# Designing a nanobody against a Serratia winged helix-turn-helix protein

Target, a winged helix-turn-helix domain-containing protein from Serratia (possibly one domain of it): MMTDSREEKLYGFIINGNVQLDIANRRLSRFYSPTEKSALFAYVMLNKTMLQLLIYLLENACRNEISSKEDILRHLWDEQEDFSSNQRLWQVMKELKLKLKAIELPSDFIVSIKGKGYSVKEYSIVALFYK

Starting binder, a 120-residue nanobody (VHH): EVQLVESGGGLVQAGGSLRLSCAASGFTSSPLVTYWYRQAPGKEREWVAAIFPLGGTFYADSVKGRFTISRDNSKNTVYLQMNSLKPEDTAVYYCNVVVPAGPRKVENYWGQGTQVTVSS

Predicted starting complex, target first:
Amino acid sequence: MMTDSREEKLYGFIINGNVQLDIANRRLSRFYSPTEKSALFAYVMLNKTMLQLLIYLLENACRNEISSKEDILRHLWDEQEDFSSNQRLWQVMKELKLKLKAIELPSDFIVSIKGKGYSVKEYSIVALFYK
Amino acid sequence: EVQLVESGGGLVQAGGSLRLSCAASGFTSSPLVTYWYRQAPGKEREWVAAIFPLGGTFYADSVKGRFTISRDNSKNTVYLQMNSLKPEDTAVYYCNVVVPAGPRKVENYWGQGTQVTVSS
Repeated sequence: MMTDSREEKLYGFIINGNVQLDIANRRLSRFYSPTEKSALFAYVMLNKTMLQLLIYLLENACRNEISSKEDILRHLWDEQEDFSSNQRLWQVMKELKLKLKAIELPSDFIVSIKGKGYSVKEYSIVALFYK
Repeated sequence: EVQLVESGGGLVQAGGSLRLSCAASGFTSSPLVTYWYRQAPGKEREWVAAIFPLGGTFYADSVKGRFTISRDNSKNTVYLQMNSLKPEDTAVYYCNVVVPAGPRKVENYWGQGTQVTVSS
């Protein structure tokens, strides 16, 4: 949701009301209510590439769009799809999924869509912009 | 040097309102989350509300709909607006800021607390 694309700057996402992606700090945090766990939160740090991948997936999810491998590779590395770039994407995706698992997001949070790419499963995703 | 200072507590009649403040200074790391907790006499400290740096908020069931946590980044201050206060809300209210302290490690900072007393 934008009032003017030149004036809006994305700074984070809220996912399912209890997970935050803090872009400036490259940090993904989850709040647990006391009824879920005795610990009230968890967090993980993302490297630059994992962060950029996650942002891209979440932005497309906000628009109800699937993220194709070709578009992801172009976005992240300005590369065409080949064996080397597919392996690099696979490794970054694997590492990102481990980070998501560490804050107990469901294993199916990022879904591979055969022949199309990746999407984020039906979760409440709210993009956050500076005014 | 890190400081957390709570203020805004006091004596109020049931049904009344108070706004607590937690002013933070001296932090070198960006907070992961800020909490309000409270402790009534003879009871364990209990969680009341949470705010993430990006504005997500969460509440204990006992205060949901009556309390609102918010933040003013320009003042490095987190607020707890408490409406429709009940005698059961009587407690010392504490601000707790959690920051990273290394891989998978956190550091907790606590204020000294501010007394809220709700008379019937």

The site lay mostly on the target's strands. It mixed aromatic and aliphatic residues (Tyr11, Phe31, Phe41, Tyr43, Leu128) with polar ones (Asn18, Gln20, Asp22, Arg27), beside a loop carrying Ser33 and Lys37. All structures and binding effects described here were computed, not measured.

Numbering is sequential along each chain and follows no antibody scheme. Each variant was made from the parent sequence, meaning the best design up to that point.

## 1. p.Tyr35Ile and p.Leu54Trp

These changes shrank a side chain in the binder's CDR1 and enlarged one in CDR2. The starting nanobody could not be placed reliably on the target, so neither old residue had known contacts. With both changes in place, the binder was predicted to underperform the parent sequence, and they were dropped. The variant could not be placed either, leaving no structural explanation.

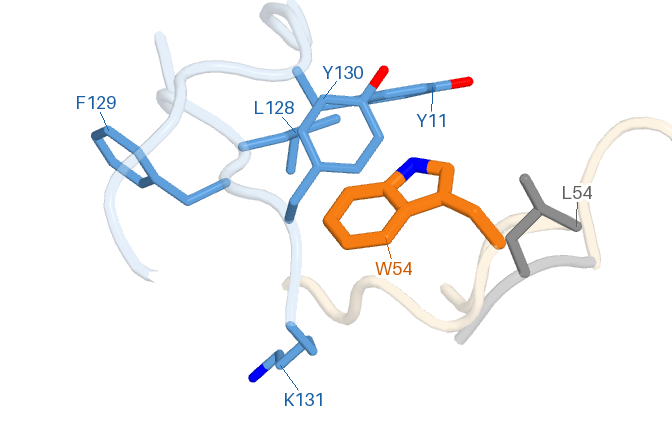
The p.Leu54Trp change near target Tyr11, Leu128 and Tyr130, with the old binder laid onto the new pose (old side chain gray, new one orange, target residues blue). Only one of the repeated predictions is pictured each time, with dashes for its possible hydrogen bonds; the text goes by what most predictions agree on, which may be fewer bonds.

## 2. p.Phe52Leu

An aromatic ring in CDR2, also without known contacts, became a smaller, branched side chain. Per the model, binding moved sharply upward, and this variant became the parent sequence. The binder now had a defined position, with Leu52 resting against target Gln20 and Phe31. Leucine probably supplied a hydrophobic surface in a space too tight for the ring.

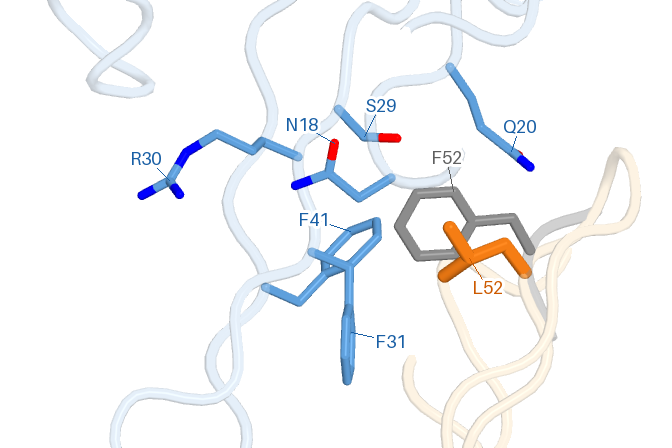
The p.Phe52Leu change beside target Gln20, Phe31 and Phe41.

## 3. p.Pro53Met

The binder's Pro53, in CDR2, only grazed target Gln20. When methionine replaced it, predicted binding went down, so proline stayed. Met53 reached target Asp22, but a nonpolar side chain offers little to a carboxylate. Losing proline may also have loosened the loop.

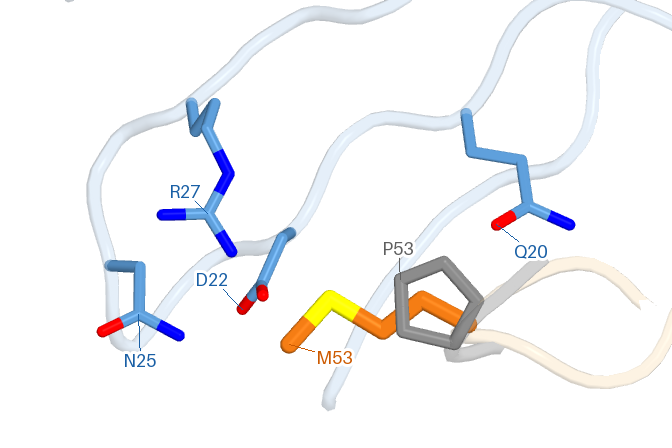
The p.Pro53Met change beside target Gln20, Asp22 and Arg27.

## 4. p.Leu32Ile and p.Tyr35Phe

In CDR1, Leu32 lay against target Arg27, Phe41 and Tyr43, and Tyr35 against target Phe31. The binder bearing both changes was expected to stick about as well as the parent sequence, which was retained. Ile32 kept the same partners, while Phe35 kept target Phe31 and added Leu40 and Phe41. These conservative swaps seemed to preserve the fit, and the added contacts brought no evident advantage.

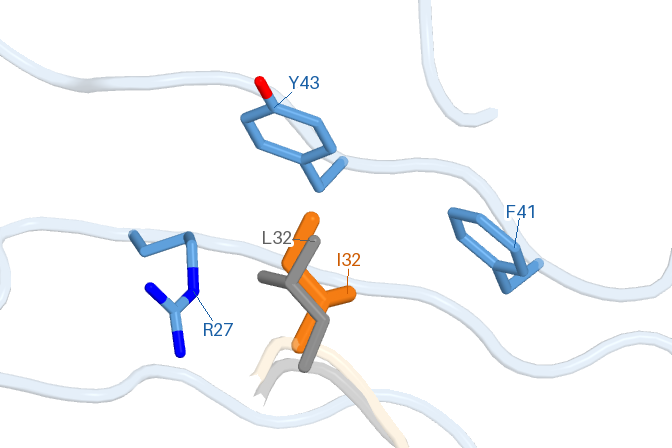
The p.Leu32Ile change among target Arg27, Phe41 and Tyr43.

## 5. p.Leu32Ile, p.Tyr35Phe, p.Arg104Glu and p.Lys105Arg

The same CDR1 pair was combined with two changes in CDR3, where Arg104 brushed target Tyr43 and Lys105 made a backbone hydrogen bond to it. The modelled interaction benefited, and all four changes were carried forward.

Glu104 lay against target Val44 and formed a salt bridge with Lys99, while Arg105 kept the backbone bond. Ile32 retained its position's contacts, and Phe35 met target Phe31, Ala39 and Phe41. Because the CDR1 pair alone had made little difference, the gain probably depended on the CDR3 pair, though neither member could be credited individually.

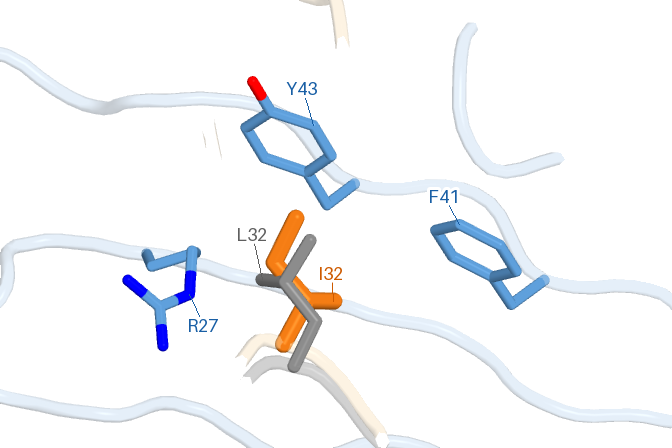
The p.Leu32Ile change in this combination, with target Arg27, Phe41 and Tyr43.

## 6. p.Gly56Ile

Gly56 in CDR2 made only marginal contact with target Gln20. With isoleucine in place, the binder underperformed the parent sequence in the prediction, and glycine was kept. Ile56 pressed against target Ile14 and Gln20, but the binder's neighbouring Gly55 lost its backbone hydrogen bond to Gln20. A bulky, beta-branched residue may have distorted a turn that glycine allowed.

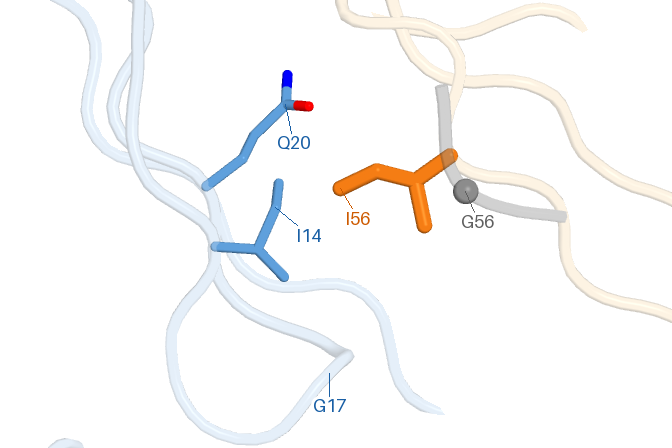
The p.Gly56Ile change near target Ile14, Gly17 and Gln20.

## 7. p.Glu104Gly and p.Val106Ile

In CDR3, Glu104 contacted target Val44 and paired with Lys99, while Val106 sat against target Phe41 and Tyr43. Computed binding after the two changes moved upward, making this the new parent sequence.

Gly104 only skimmed target Tyr43 and Met45, and Ile106 rested on Tyr43. The binder's Pro31 also lost a backbone hydrogen bond to target Arg27. These sparser contacts did not explain the gain. Glycine may have let the loop adopt a less strained shape.

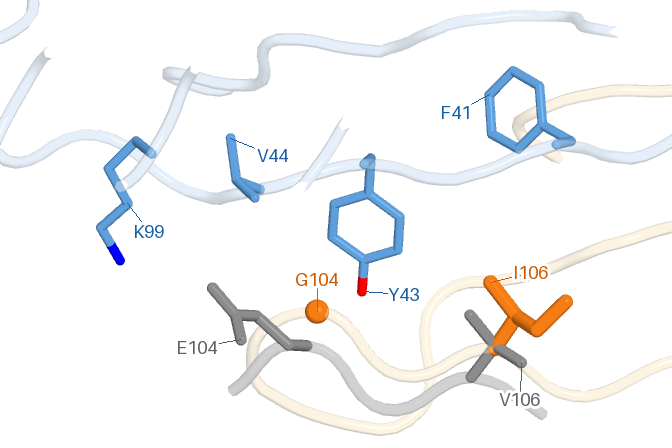
The p.Glu104Gly and p.Val106Ile changes with target Phe41, Tyr43, Val44 and Lys99.

## 8. p.Phe58Lys

The ring of Phe58 in CDR2 covered target Gly17, Asn18 and Phe31. When lysine was substituted, predicted binding went down steeply, and the change was discarded.

Lys58 retained only target Phe31. Elsewhere, binder Phe35, Glu46 and Trp47 lost contact with target Ala39, Lys37 and Ser33, respectively, while new contacts formed with target Pro34 and Phe41. A flexible, charged chain probably replaced the flat ring poorly and let the binder shift.

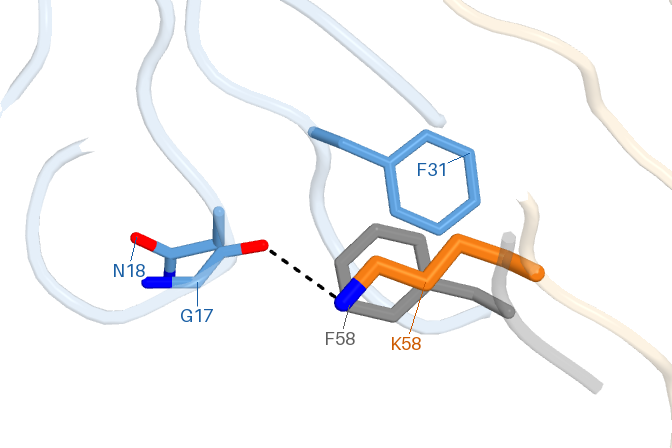
The p.Phe58Lys change beside target Gly17, Asn18 and Phe31.

## 9. p.Ile32Ser

Ile32 in CDR1 nestled among target Arg27, Phe41 and Tyr43. The binder bearing serine there was predicted to stick far worse than the parent sequence, so isoleucine remained. No dependable arrangement of the complex emerged. A small polar side chain presumably could not cover the two aromatic rings as leucine and isoleucine had.

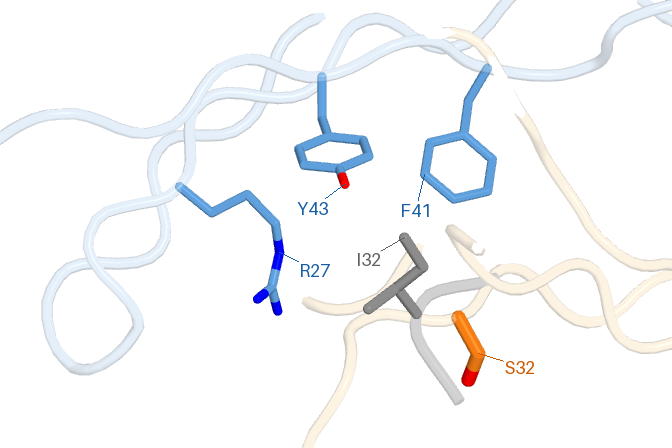
The p.Ile32Ser change among target Arg27, Phe41 and Tyr43.

## 10. p.Leu54Ile, p.Pro103Thr, p.Gly104Glu and p.Ile106Val

Leu54 in CDR2 contacted target Tyr11, Gln20, Asp22 and Leu128 and made a backbone hydrogen bond to Gln20. In CDR3, Pro103 grazed target Met45, Gly104 grazed Tyr43 and Met45, and Ile106 leaned on Tyr43. The modelled interaction suffered badly, and none of the changes was kept. The binder's position became uncertain, and the loss could not be assigned to any one change.

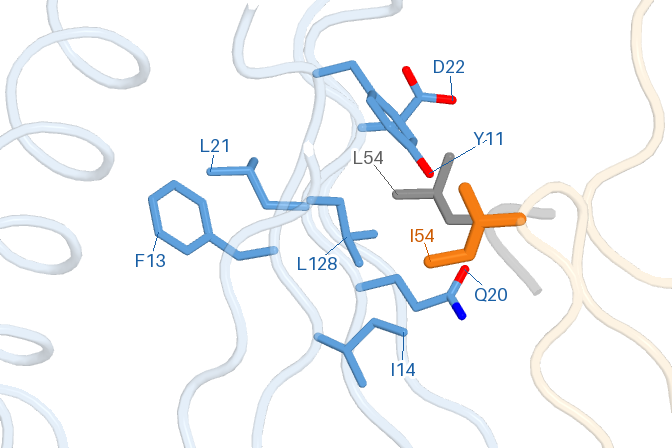
The p.Leu54Ile change, with the variant laid onto the parent's pose, near target Tyr11, Gln20, Asp22 and Leu128.

## 11. p.Leu54Phe and p.Gly104Glu

This variant put a ring where Leu54 met target Tyr11, Gln20, Asp22 and Leu128, and a charge where Gly104 skimmed target Tyr43 and Met45. With both in place, the binder was predicted to underperform the parent sequence by a wide margin and was set aside.

Phe54 kept leucine's contacts, and Glu104 regained target Val44 and the salt bridge with Lys99. However, the binder's Gly55 lost its backbone bond to target Gln20, suggesting that the larger ring may have displaced the turn.

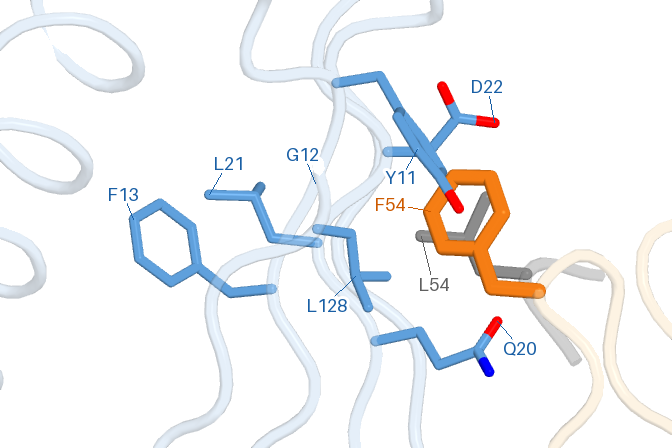
The p.Leu54Phe change among target Tyr11, Gln20, Asp22 and Leu128.

## 12. p.Gly104Glu

Here Gly104, lightly touching target Tyr43 and Met45, was changed alone. Per the model, binding moved downward, and glycine stayed.

Glu104 merely brushed target Tyr43 and formed no salt bridge. Binder Pro31 regained its bond to target Arg27, and binder Val98 and Ile106 reached target Phe41, so the contacts did not account for the decline. The comparison did isolate a preference for glycine over glutamate in this background, perhaps reflecting backbone freedom.

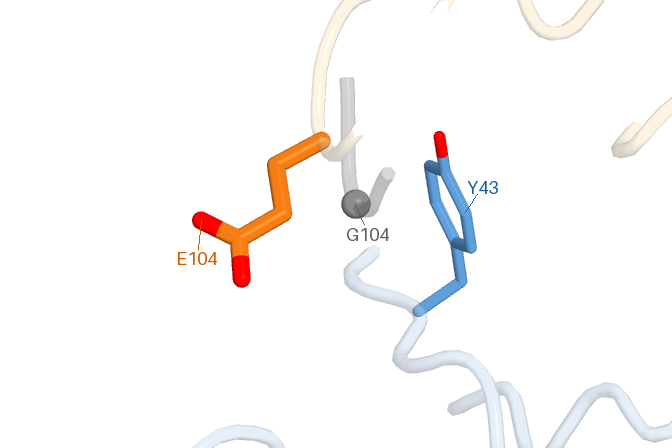
The p.Gly104Glu change beside target Tyr43.

## 13. p.Leu54Phe

Leu54, seated among target Tyr11, Gln20, Asp22 and Leu128, was also changed alone. When phenylalanine took its place, expected binding fell sharply, and the parent sequence stood. The variant could not be positioned with confidence. This change was therefore enough to cause a large loss without Glu104, plausibly because the rigid ring fitted the space poorly.

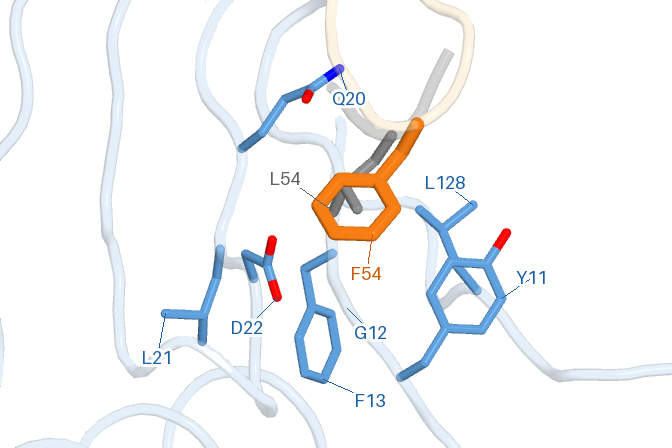
The p.Leu54Phe change, with the variant laid onto the parent's pose, near target Tyr11, Gln20, Asp22 and Leu128.

## 14. p.Ser30Gly, p.Pro53Val, p.Phe58Lys and p.Ile106Ala

These changes spanned all three CDRs. Ser30 had no consistent target partner, Pro53 now lay against target Phe41, Phe58 covered target Gly17, Asn18 and Phe31, and Ile106 rested on target Tyr43. The binder bearing all four was predicted to stick worse than the parent sequence and was not adopted.

Gly30 still had no steady contact, while Val53 and Ala106 only grazed target Gln20 and Tyr43, respectively. Reduced hydrophobic packing may have contributed. Lys58 kept the ring's partners this time, which might be why the loss was milder than in variant 8, although the effects could not be separated.

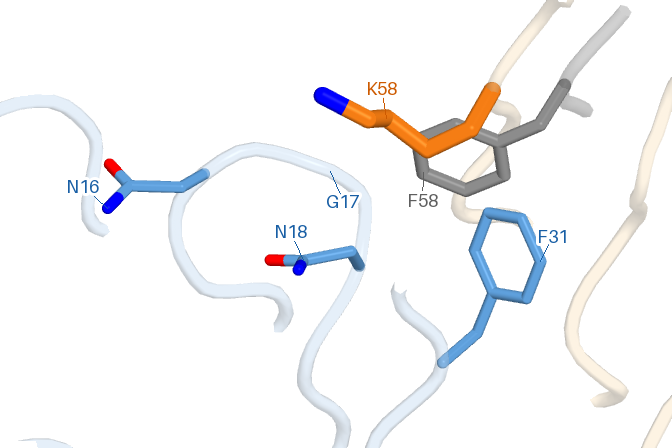
The p.Phe58Lys change with target Asn16, Gly17, Asn18 and Phe31.

## 15. p.Leu52Trp, p.Leu54Pro, p.Gly55Gln and p.Gly104Trp

The binder's Leu52 touched target Gln20, Phe31 and Phe41. Leu54 occupied the patch by target Tyr11 and, like Gly55, made a backbone bond to target Gln20, while Gly104 skimmed target Tyr43 and Met45. The computed interaction suffered greatly, and the changes were dropped.

No reliable placement remained. Tryptophan may have crowded position 52, and proline, which lacks a backbone NH, may have disrupted the turn, but no single cause was isolated.

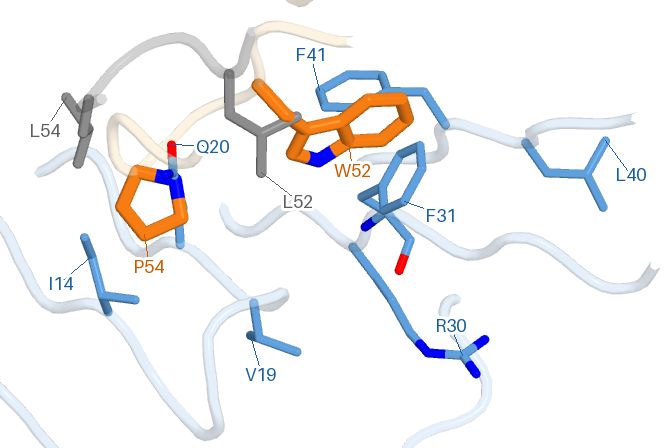
The p.Leu54Pro and p.Leu52Trp changes, with the variant laid onto the parent's pose, near target Ile14, Gln20, Phe31 and Phe41.

## 16. p.Leu54Gly

This change removed the side chain with which Leu54 met target Tyr11, Gln20, Asp22 and Leu128. With glycine in place, predicted binding fell far short of the parent sequence, so leucine was kept. The model could not settle on a bound orientation. Together with the phenylalanine result, this suggested a space that needed filling with a side chain of about leucine's size and shape.

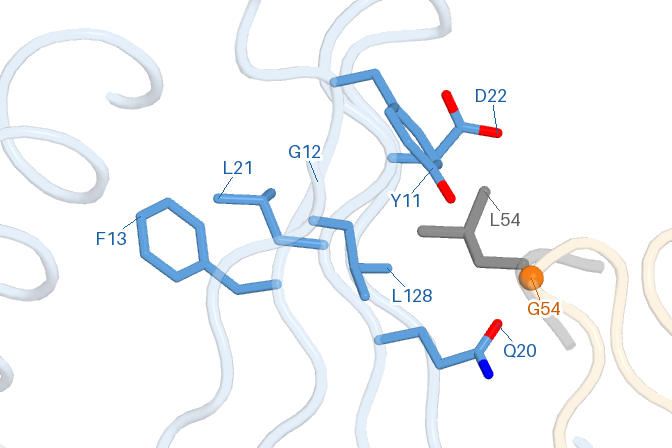
The p.Leu54Gly change, with the variant laid onto the parent's pose, near target Tyr11, Gln20, Asp22 and Leu128.

## The final design and what the target favored

The best design was variant 7: EVQLVESGGGLVQAGGSLRLSCAASGFTSSPIVTFWYRQAPGKEREWVAAILPLGGTFYADSVKGRFTISRDNSKNTVYLQMNSLKPEDTAVYYCNVVVPAGPGRIENYWGQGTQVTVSS

It carried p.Leu32Ile, p.Tyr35Phe, p.Phe52Leu, p.Arg104Gly, p.Lys105Arg and p.Val106Ile. Its predicted binding was far better than that of the start, with moderate confidence in the interface.

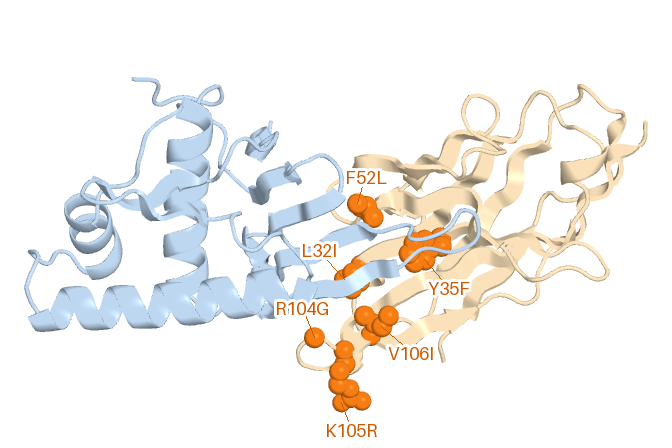
The whole final complex, with the target pale blue, the binder pale orange and side chains that differ from the start as orange spheres.

The predictions favored a closely fitted CDR2 around target Gln20. That meant leucine at binder position 52 against target Phe31 and Phe41, leucine at 54 against Tyr11 and Leu128, and backbone hydrogen bonds from 54 and 55 to Gln20. Binder Pro53 and Gly56 probably shaped this turn, and an aromatic ring at 58 covered target Gly17, Asn18 and Phe31.

In CDR1, they favored leucine or isoleucine at 32, against target Arg27, Phe41 and Tyr43, and accepted tyrosine or phenylalanine at 35. CDR3 held target Tyr43 through Ile106 and backbone bonds from Gly102 and Arg105, with glycine preferred to glutamate at 104. Framework Glu46 and Trp47 engaged the target loop around Lys37 but were never varied.

The predictions disfavored phenylalanine at binder position 52, phenylalanine or glycine at 54, serine at 32, lysine at 58, and the bulkier residues tried at 53 and 56. Overall, they favored well-sized hydrophobic side chains and an undisturbed CDR2 backbone over extra contacts or a salt bridge.